The target was a DUF302 domain-containing protein from Bacillota.

Target sequence: MFDYTVTSQKSFQEAIDSLKEALISIKFGVLWELDVPGKLQEKGVQYKRNFRILEVCNPQKAKEALEADIRVGYFLPCKIVVYVKDDITQIGTIRPTTMIQMFNNTALHSFAHEVEQELIKAIDMAK

Starting antibody Fv, numbered sequentially along each chain (H: heavy, L: light, no prefix for the target): VH: EVQLVESGGGLVQPGGSLRLSCAASGFDVSDYPMHWVRQAPGKGLEWVASISPFFGTTSYADSVKGRFTISADTSKNTAYLQMNSLRAEDTAVYYCARDLVFGTYSYYWLEYWGQGTLVTVSS VL: DIQMTQSPSSLSASVGDRVTITCRASQSIKFALAWYQQKPGKAPKLLIYSSKHLESGVPSRFSGSRSGTDFTLTISSLQPEDFATYYCQQGYGGRITFGQGTKVEIK

Backbone model:
């Protein structure tokens, strides 16, 4: 499965706040956040869909992954997105287990699974 | 095991300077915001300064802005508080603390604390 | 800066009592509130972060809640080791403010 995406009864901003709280509870940092429509409008491009990108990290896990295969840096940090589709809030991420298949490096499999479970846990807590 | 050990406190005359050190072990100071909090004798807790080394940002309480400088040296895994133009009201136990969350400057919780170092400013 | 109004400033209670301490923020801080315990001569200890999440190793008799800008620390059954001073702390927007503290004393 390419992604893990869930629906939420929360509003767009409530879902983002809940996601940040969930990430903090499992001690993941939010390194960077992009308000997509806000940024596009700043550049003179009209785009109205509520869409937020969060880059999230656990530094010890990032170090372990890079030491196992430096090319993991092409996908770090992990991203979680929140957007509204048909008036329903969505929270999702690409699965780390799918991303590491591109490397043909079996040393990454258990690590990718562990990270994926943590991201799923945070998303499930936030929905 | 996370540990924080403050040092550099002591007796200093008004107008003097001191540099406090917070030696960290069990984590890299570059990964987490670091904080200084002080407590005057018999009083409550007062935030002094914060540094988020990942973003390179600092913030200061108004009472110390312009006189105090927070910094971190990743090669020594140590945070510092440079205190200049000291006043009697700066007399306090100074605690260093590590934040709960990696890489943020938007939300702060002080998860680990040192035991504190006493600064006494008097003539 | 965001002001944190903590009440009461002190209270007396007996072992086994339910104790409630409140903290009000002067503006929204969302979930960015922590509770600390401090015993005389010791550093503060984190009890609760993000308004309601219990720090590892903290007894389950401690709990936190939020209603808007009003925050509550509850000790469900006070124990002898819980006699201490408690502080709330906001950490929203890269700045920190503490409440003035609540001293919990044996009755």
């Amino acid at each position: 499965m390419f992604d893990y995406t869930v629906t939420s009864q929360k509003s767009f901003q409530e879902a983002i706040d809940s996601l940040k709280e969930a990430l903090i509870s499992i001690k993941f940092g939010v390194l960077w956040e992009l308000d997509v429509p806000g940024k596009l409008q700043e550049k003179g491009v009209q785009y109205k869909r509520n869409f937020r990108i969060l880059e999230v990290c656990n530094p010890q896990k990032a170090k372990e992954a890079l030491e196992a295969d430096i090319r993991v840096g092409y996908f770090l940090p992990c991203k979680i997105v929140v957007y509204v589709k048909d008036d329903i809030t969505q929270i999702g991420t690409i699965r780390p287990t799918t991303m590491i298949q591109m490397f043909n490096n079996t040393a990454l499999h258990s690590f990718a699974h562990e990270v994926e479970q943590e991201l799923i846990k945070a998303i499930d807590m936030a929905k | 095991e996370v540990q924080l050990v403050e040092s550099g406190g002591g007796l200093v005359q008004p107008g003097g300077s001191l540099r406090l050190s917070c030696a960290a072990s069990g984590f890299d100071v570059s990964d987490y915001p670091m904080h200084w909090v002080r407590q005057a004798p018999g009083k409550g807790l007062e935030w002094v300064a914060s540094i988020s080394p990942f973003f390179g940002t600092t913030s200061y309480a108004d009472s110390v802005k312009g006189r105090f400088t927070i910094s971190a040296d990743t090669s020594k895994n140590t945070a510092y508080l440079q205190m200049n133009s000291l006043r009697a009201e700066d007399t306090a136990v100074y605690y260093c603390a590590r934040d709960l969350v990696f890489g943020t400057y938007s939300y702060y919780w002080l998860e680990y604390w040192g035991q504190g170092t006493l600064v006494t400013v008097s003539s | 800066d965001i002001q944190m109004t903590q009440s009461p400033s002190s209270l007396s209670a007996s072992v086994g009592d339910r104790v409630t301490i409140t903290c009000r923020a002067s503006q929204s801080i969302k979930f960015a509130l922590a509770w600390y315990q401090q015993k005389p001569g010791k550093a503060p200890k984190l009890l609760i972060y993000s308004s309601k999440h219990l720090e590892s190793g903290v007894p389950s008799r401690f709990s936190g809640s939020r209603s808007g800008t009003d925050f509550t620390l509850t000790i469900s059954s006070l124990q002898p080791e819980d006699f201490a001073t408690y502080y709330c702390q906001q950490g929203y927007g890269g700045r920190i403010t503490f409440g003035q503290g609540t001293k919990v004393e044996i009755k």

Every structure and effect here was computed, not measured, and came from comparing predicted interfaces.

The first step was K to R at position L:52, in CDR-L2, where the lysine only grazed E21 on a target helix. The predicted effect was positive. The arginine formed a salt bridge with E21, probably because its longer reach and broad guanidinium group met the carboxylate more easily. The edit was kept, and this design became the baseline, the best so far and the parent of the next variant.

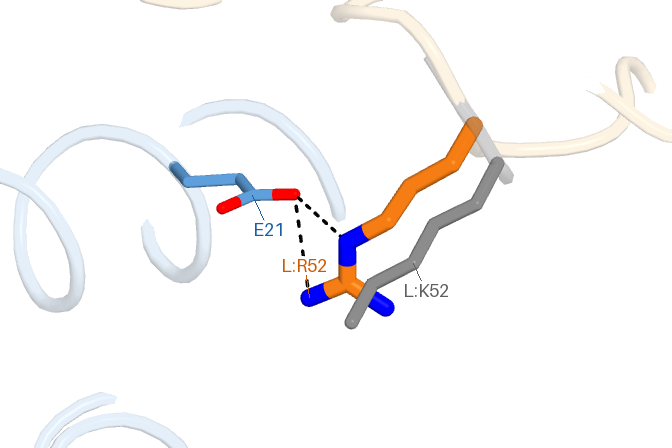
K to R at position L:52 beside target E21, with the old side chain in gray, the new one in orange and the target in blue. These views use one predicted model apiece and draw its polar contacts as dashes; the text counts only contacts that most of the models share.

Next came T to D at position H:104, in CDR-H3. The threonine had made glancing contact with V30 on a target strand. This variant ranked far lower and was dropped. It could not be placed reliably on the target, so there were no contacts to explain the loss.

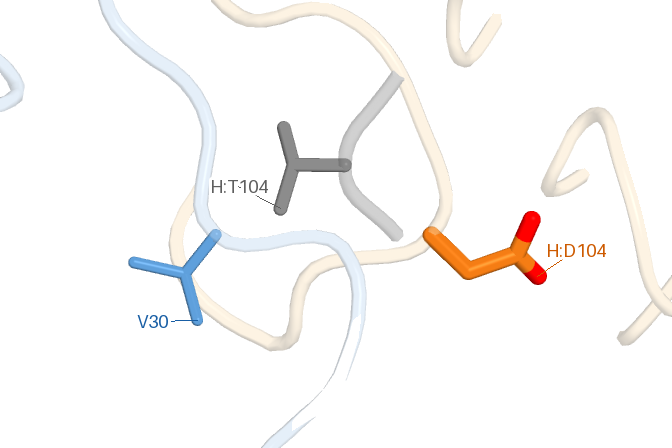
T to D at position H:104, with target V30.

The third step tried S to T at position L:50, where the serine lightly brushed E21 and I24. The ranking was essentially unchanged, and the serine stayed. Threonine packed against both target residues, but the nearby L:H53 lost its hydrogen bond to E21. What the extra methyl group gained may have been cancelled by that loss.

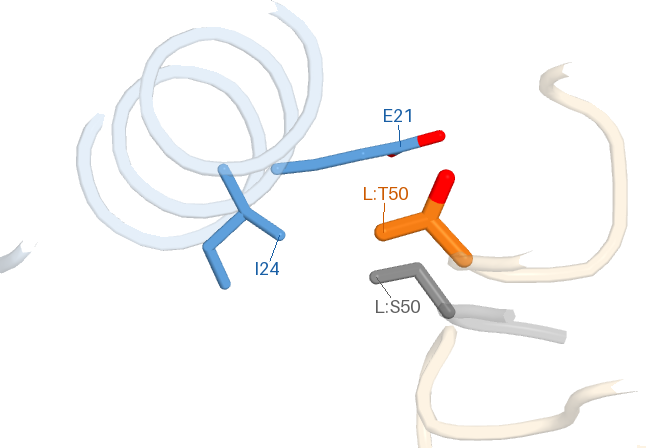
S to T at position L:50, with target E21 and I24.

In the fourth step, S to E at position H:106 replaced a CDR-H3 residue that had no consistent contact with the target. The result was expected to be a stronger binder and was carried forward. The glutamate formed a salt bridge with K20, which a short, neutral serine could not do. It also lay near the like charge of E33, but the attraction apparently outweighed the repulsion.

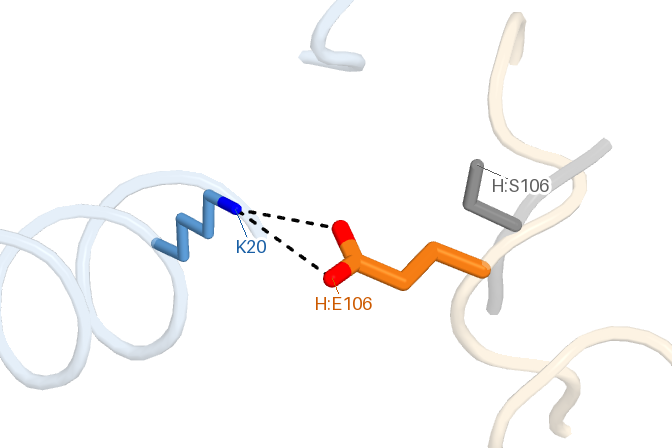
S to E at position H:106, with target K20.

The fifth step combined F to A at position H:102 with T to D at position H:104. The phenylalanine had rested against L31, C57 and P59, while the threonine had no lasting contact in this baseline. The pair ranked higher, and both edits were kept.

H:A102 retained only P59, but H:D104 now lay against G29 and hydrogen-bonded to the backbone of V30. Its neighbour H:Y105 gained packing and a backbone-to-backbone hydrogen bond with V30, and H:F54 reached P59. Removing the bulky ring plausibly let the loop settle along the strand. That would explain why the aspartate fared so differently in the second step, although H:E106 had also arrived in between, and this step could not divide the credit between its two edits.

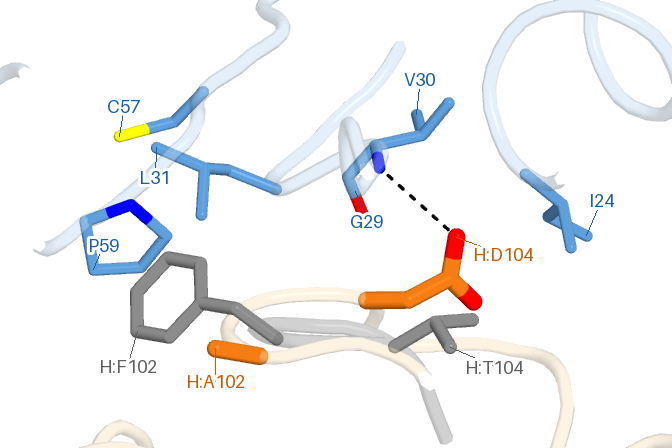
F to A at position H:102 and T to D at position H:104, with target I24, G29, V30, L31, C57 and P59.

The sixth step paired W to A at position H:109 with R to K at position L:52. The tryptophan had packed against I24, and the arginine had held the salt bridge to E21. The predicted effect was strongly negative, so the baseline stood. Alanine made no stable contact, and lysine scarcely reached E21. Elsewhere, H:F54 left P59, H:F55 left L31 and H:D104 left G29, while new contacts appeared from H:Y32 to P59, H:V101 to G29 and H:Y105 to the K20 backbone. The first step had already favored arginine, and taking a large hydrophobic partner from I24 probably added to the cost, but that edit was not tested alone.

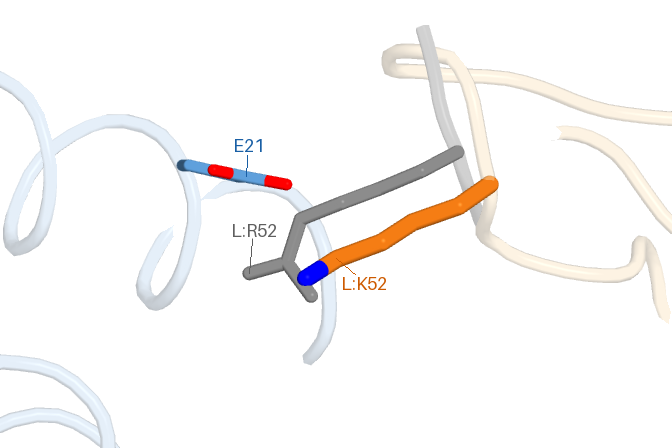
R to K at position L:52, with target E21.

The seventh step was Y to W at position H:105. The tyrosine had packed against V30, paired with its backbone and hydrogen-bonded to E33. This design ranked far below the baseline and was set aside. No dependable binding geometry emerged. Tryptophan lacks the phenolic hydroxyl that likely served E33, and its larger ring may not have fitted so close to the strand.

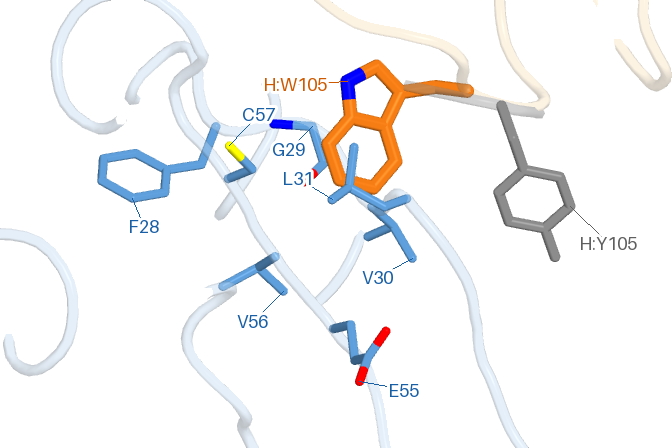
Y to W at position H:105, overlaid on the baseline pose, with target F28, G29, V30, L31, E55, V56 and C57.

R to H at position L:52 followed, replacing the arginine that bridged to E21. The variant was expected to be a much weaker binder and was not kept. Its position on the target was uncertain. Histidine is shorter and mostly uncharged at neutral pH, so the three residues tried here suggested that E21 needed both a positive charge and the reach of arginine.

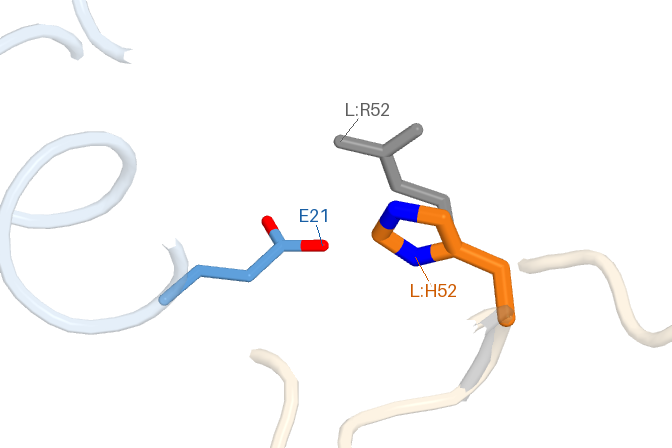
R to H at position L:52, overlaid on the baseline pose, with target E21.

The ninth step made the single edit D to T at position H:104, where the aspartate had touched G29 and bonded to the V30 backbone. It ranked lower, and the aspartate remained. Threonine found no steady partner, H:Y105 lost its backbone bond to V30, and H:F54 and H:V101 lost P59 and K27 respectively. The aspartate thus contributed in its own right in this background, probably by holding the loop in register with the strand.

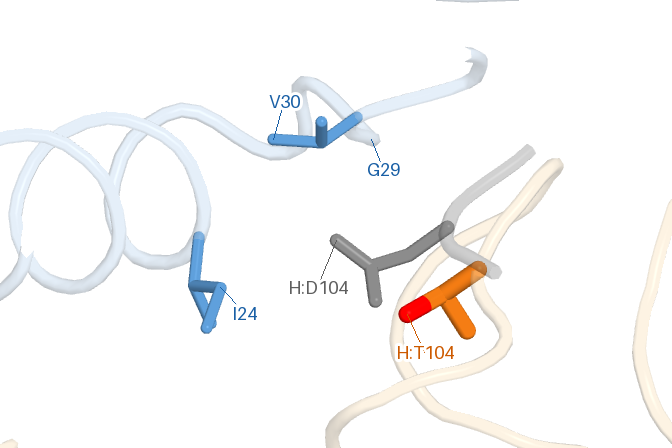
D to T at position H:104, with target I24, G29 and V30.

In the tenth step, F to L at position H:54 came with Y to D at position L:49. The CDR-H2 phenylalanine had covered L31 and P59, and the framework tyrosine had lain against I24 and S25. Together the edits had a large negative predicted effect, and both were discarded. The complex was not modelled with confidence. Losing aromatic surface on two patches and putting a charge beside the nonpolar I24 were both plausible causes, but could not be separated.

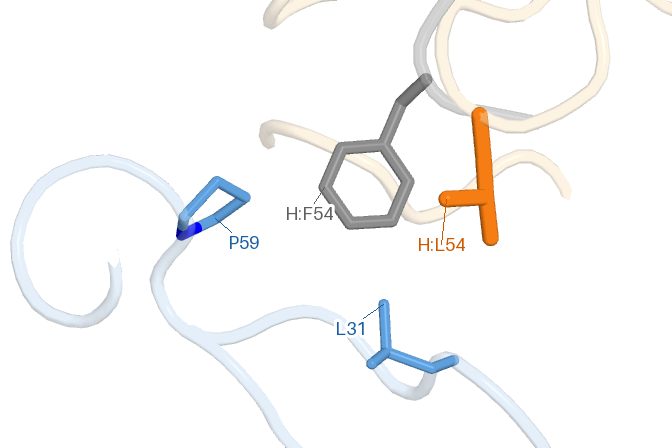
F to L at position H:54, overlaid on the baseline pose, with target L31 and P59.

The eleventh step joined F to W at position H:55 with L to S at position H:100. The phenylalanine had contacted L31, and the leucine had leaned on K27. This pair ranked far lower, leaving the baseline as it was. No trustworthy arrangement was available to inspect. A small polar serine would presumably cover the aliphatic stem of K27 poorly, though either edit could have contributed.

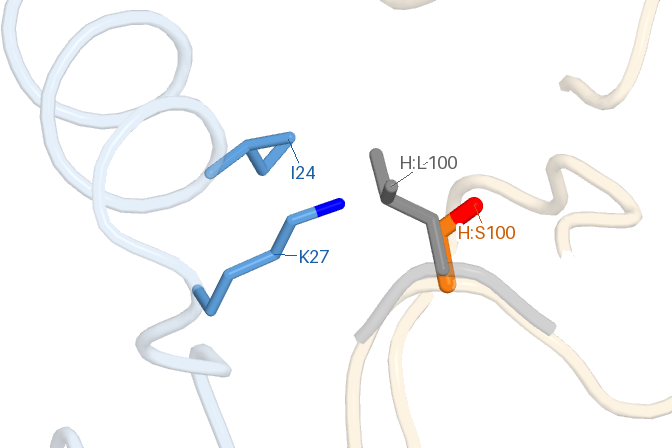
L to S at position H:100, with target I24 and K27.

The twelfth step was D to F at position H:31, in CDR-H1, where the aspartate had only skimmed Q60. The predicted effect was positive, and the edit entered the baseline. The new ring packed against P59, joining H:F54 and H:A102 there. Aromatic faces pair well with proline rings, so the gain likely came from turning a little-used charge into a nonpolar contact.

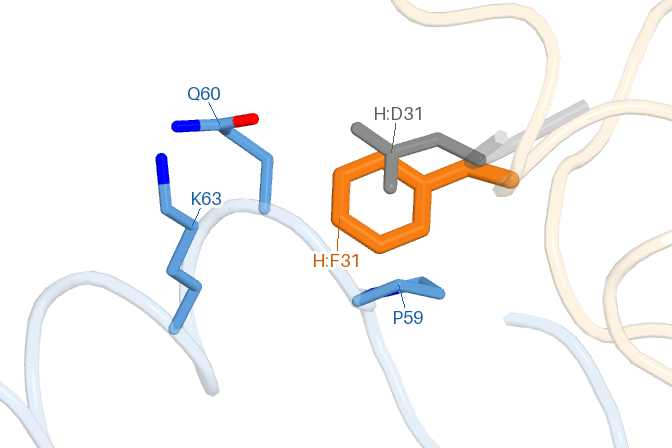
D to F at position H:31, with target P59, Q60 and K63.

Then came A to P at position H:102, where the alanine had touched P59. A much weaker binder was predicted, and the alanine was retained. Proline kept P59 and added K27, and H:E111 gained a salt bridge to K27. However, H:D104 and H:Y105 both lost their hydrogen bonds to the V30 backbone, and H:Y105 also lost its packing there. The restricted backbone of proline probably bent the loop away from the strand, at a cost the new contacts did not repay.

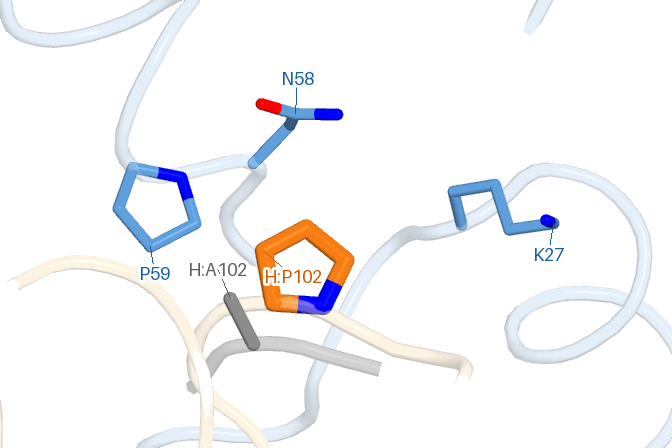
A to P at position H:102, with target K27, N58 and P59.

The fourteenth step tested F to W at position H:55 on its own, replacing the ring that sat against L31. It ranked lower and was not adopted. Tryptophan still packed against L31, and the salt bridge from H:E111 to K27 appeared again, so the contacts did not explain the decline.

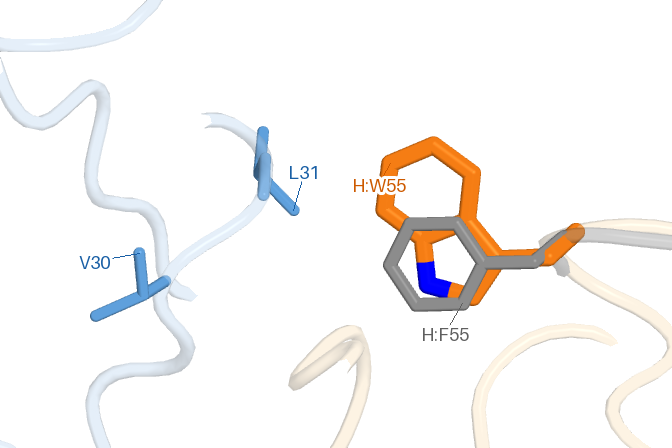
F to W at position H:55, with target V30 and L31.

The best design was the baseline from the twelfth step, carrying H:F31, H:A102, H:D104, H:E106 and L:R52. It ranked far higher than the start, and its interface was predicted with confidence.

Final sequences: VH: EVQLVESGGGLVQPGGSLRLSCAASGFDVSFYPMHWVRQAPGKGLEWVASISPFFGTTSYADSVKGRFTISADTSKNTAYLQMNSLRAEDTAVYYCARDLVAGDYEYYWLEYWGQGTLVTVSS VL: DIQMTQSPSSLSASVGDRVTITCRASQSIKFALAWYQQKPGKAPKLLIYSSRHLESGVPSRFSGSRSGTDFTLTISSLQPEDFATYYCQQGYGGRITFGQGTKVEIK

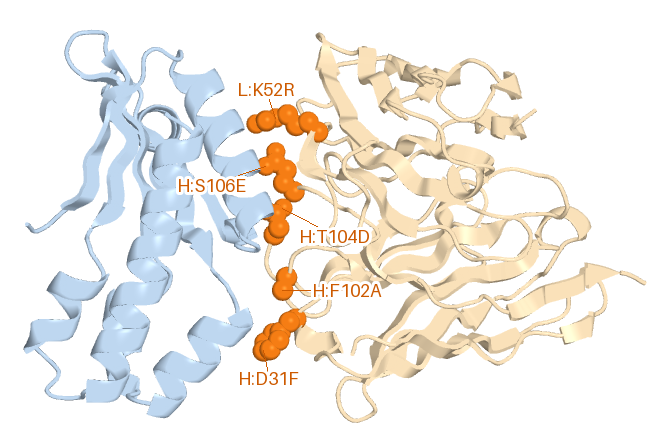
The whole final complex, with the target in pale blue, the binder in pale orange and the side chains that differ from the start as orange spheres.

Taken together, the predictions favored a CDR-H3 lying along the target strand, with aspartate at H:104 and tyrosine at H:105 bonding to the V30 backbone and a small alanine at H:102. Around the target helix they favored complementary charges, with L:R52 for E21 and H:E106 for K20. The unedited L:K30 paired with D17, and L:H53 hydrogen-bonded to E21. Nonpolar side chains carried the rest: H:F31, H:F54 and H:F55 over P59 and L31, H:L100 and H:V101 against K27, and the aromatics H:Y107, H:W109, L:F31 and L:Y49 around I24, although most were not tested singly.

The predictions disfavored proline at H:102, tryptophan at H:55 or H:105, lysine or histidine at L:52, and threonine at H:104 once the loop had been remodelled. They also went against paired edits that removed large nonpolar side chains from I24 or K27. Extra contacts were a poor trade when the backbone hydrogen bonds to V30 were lost.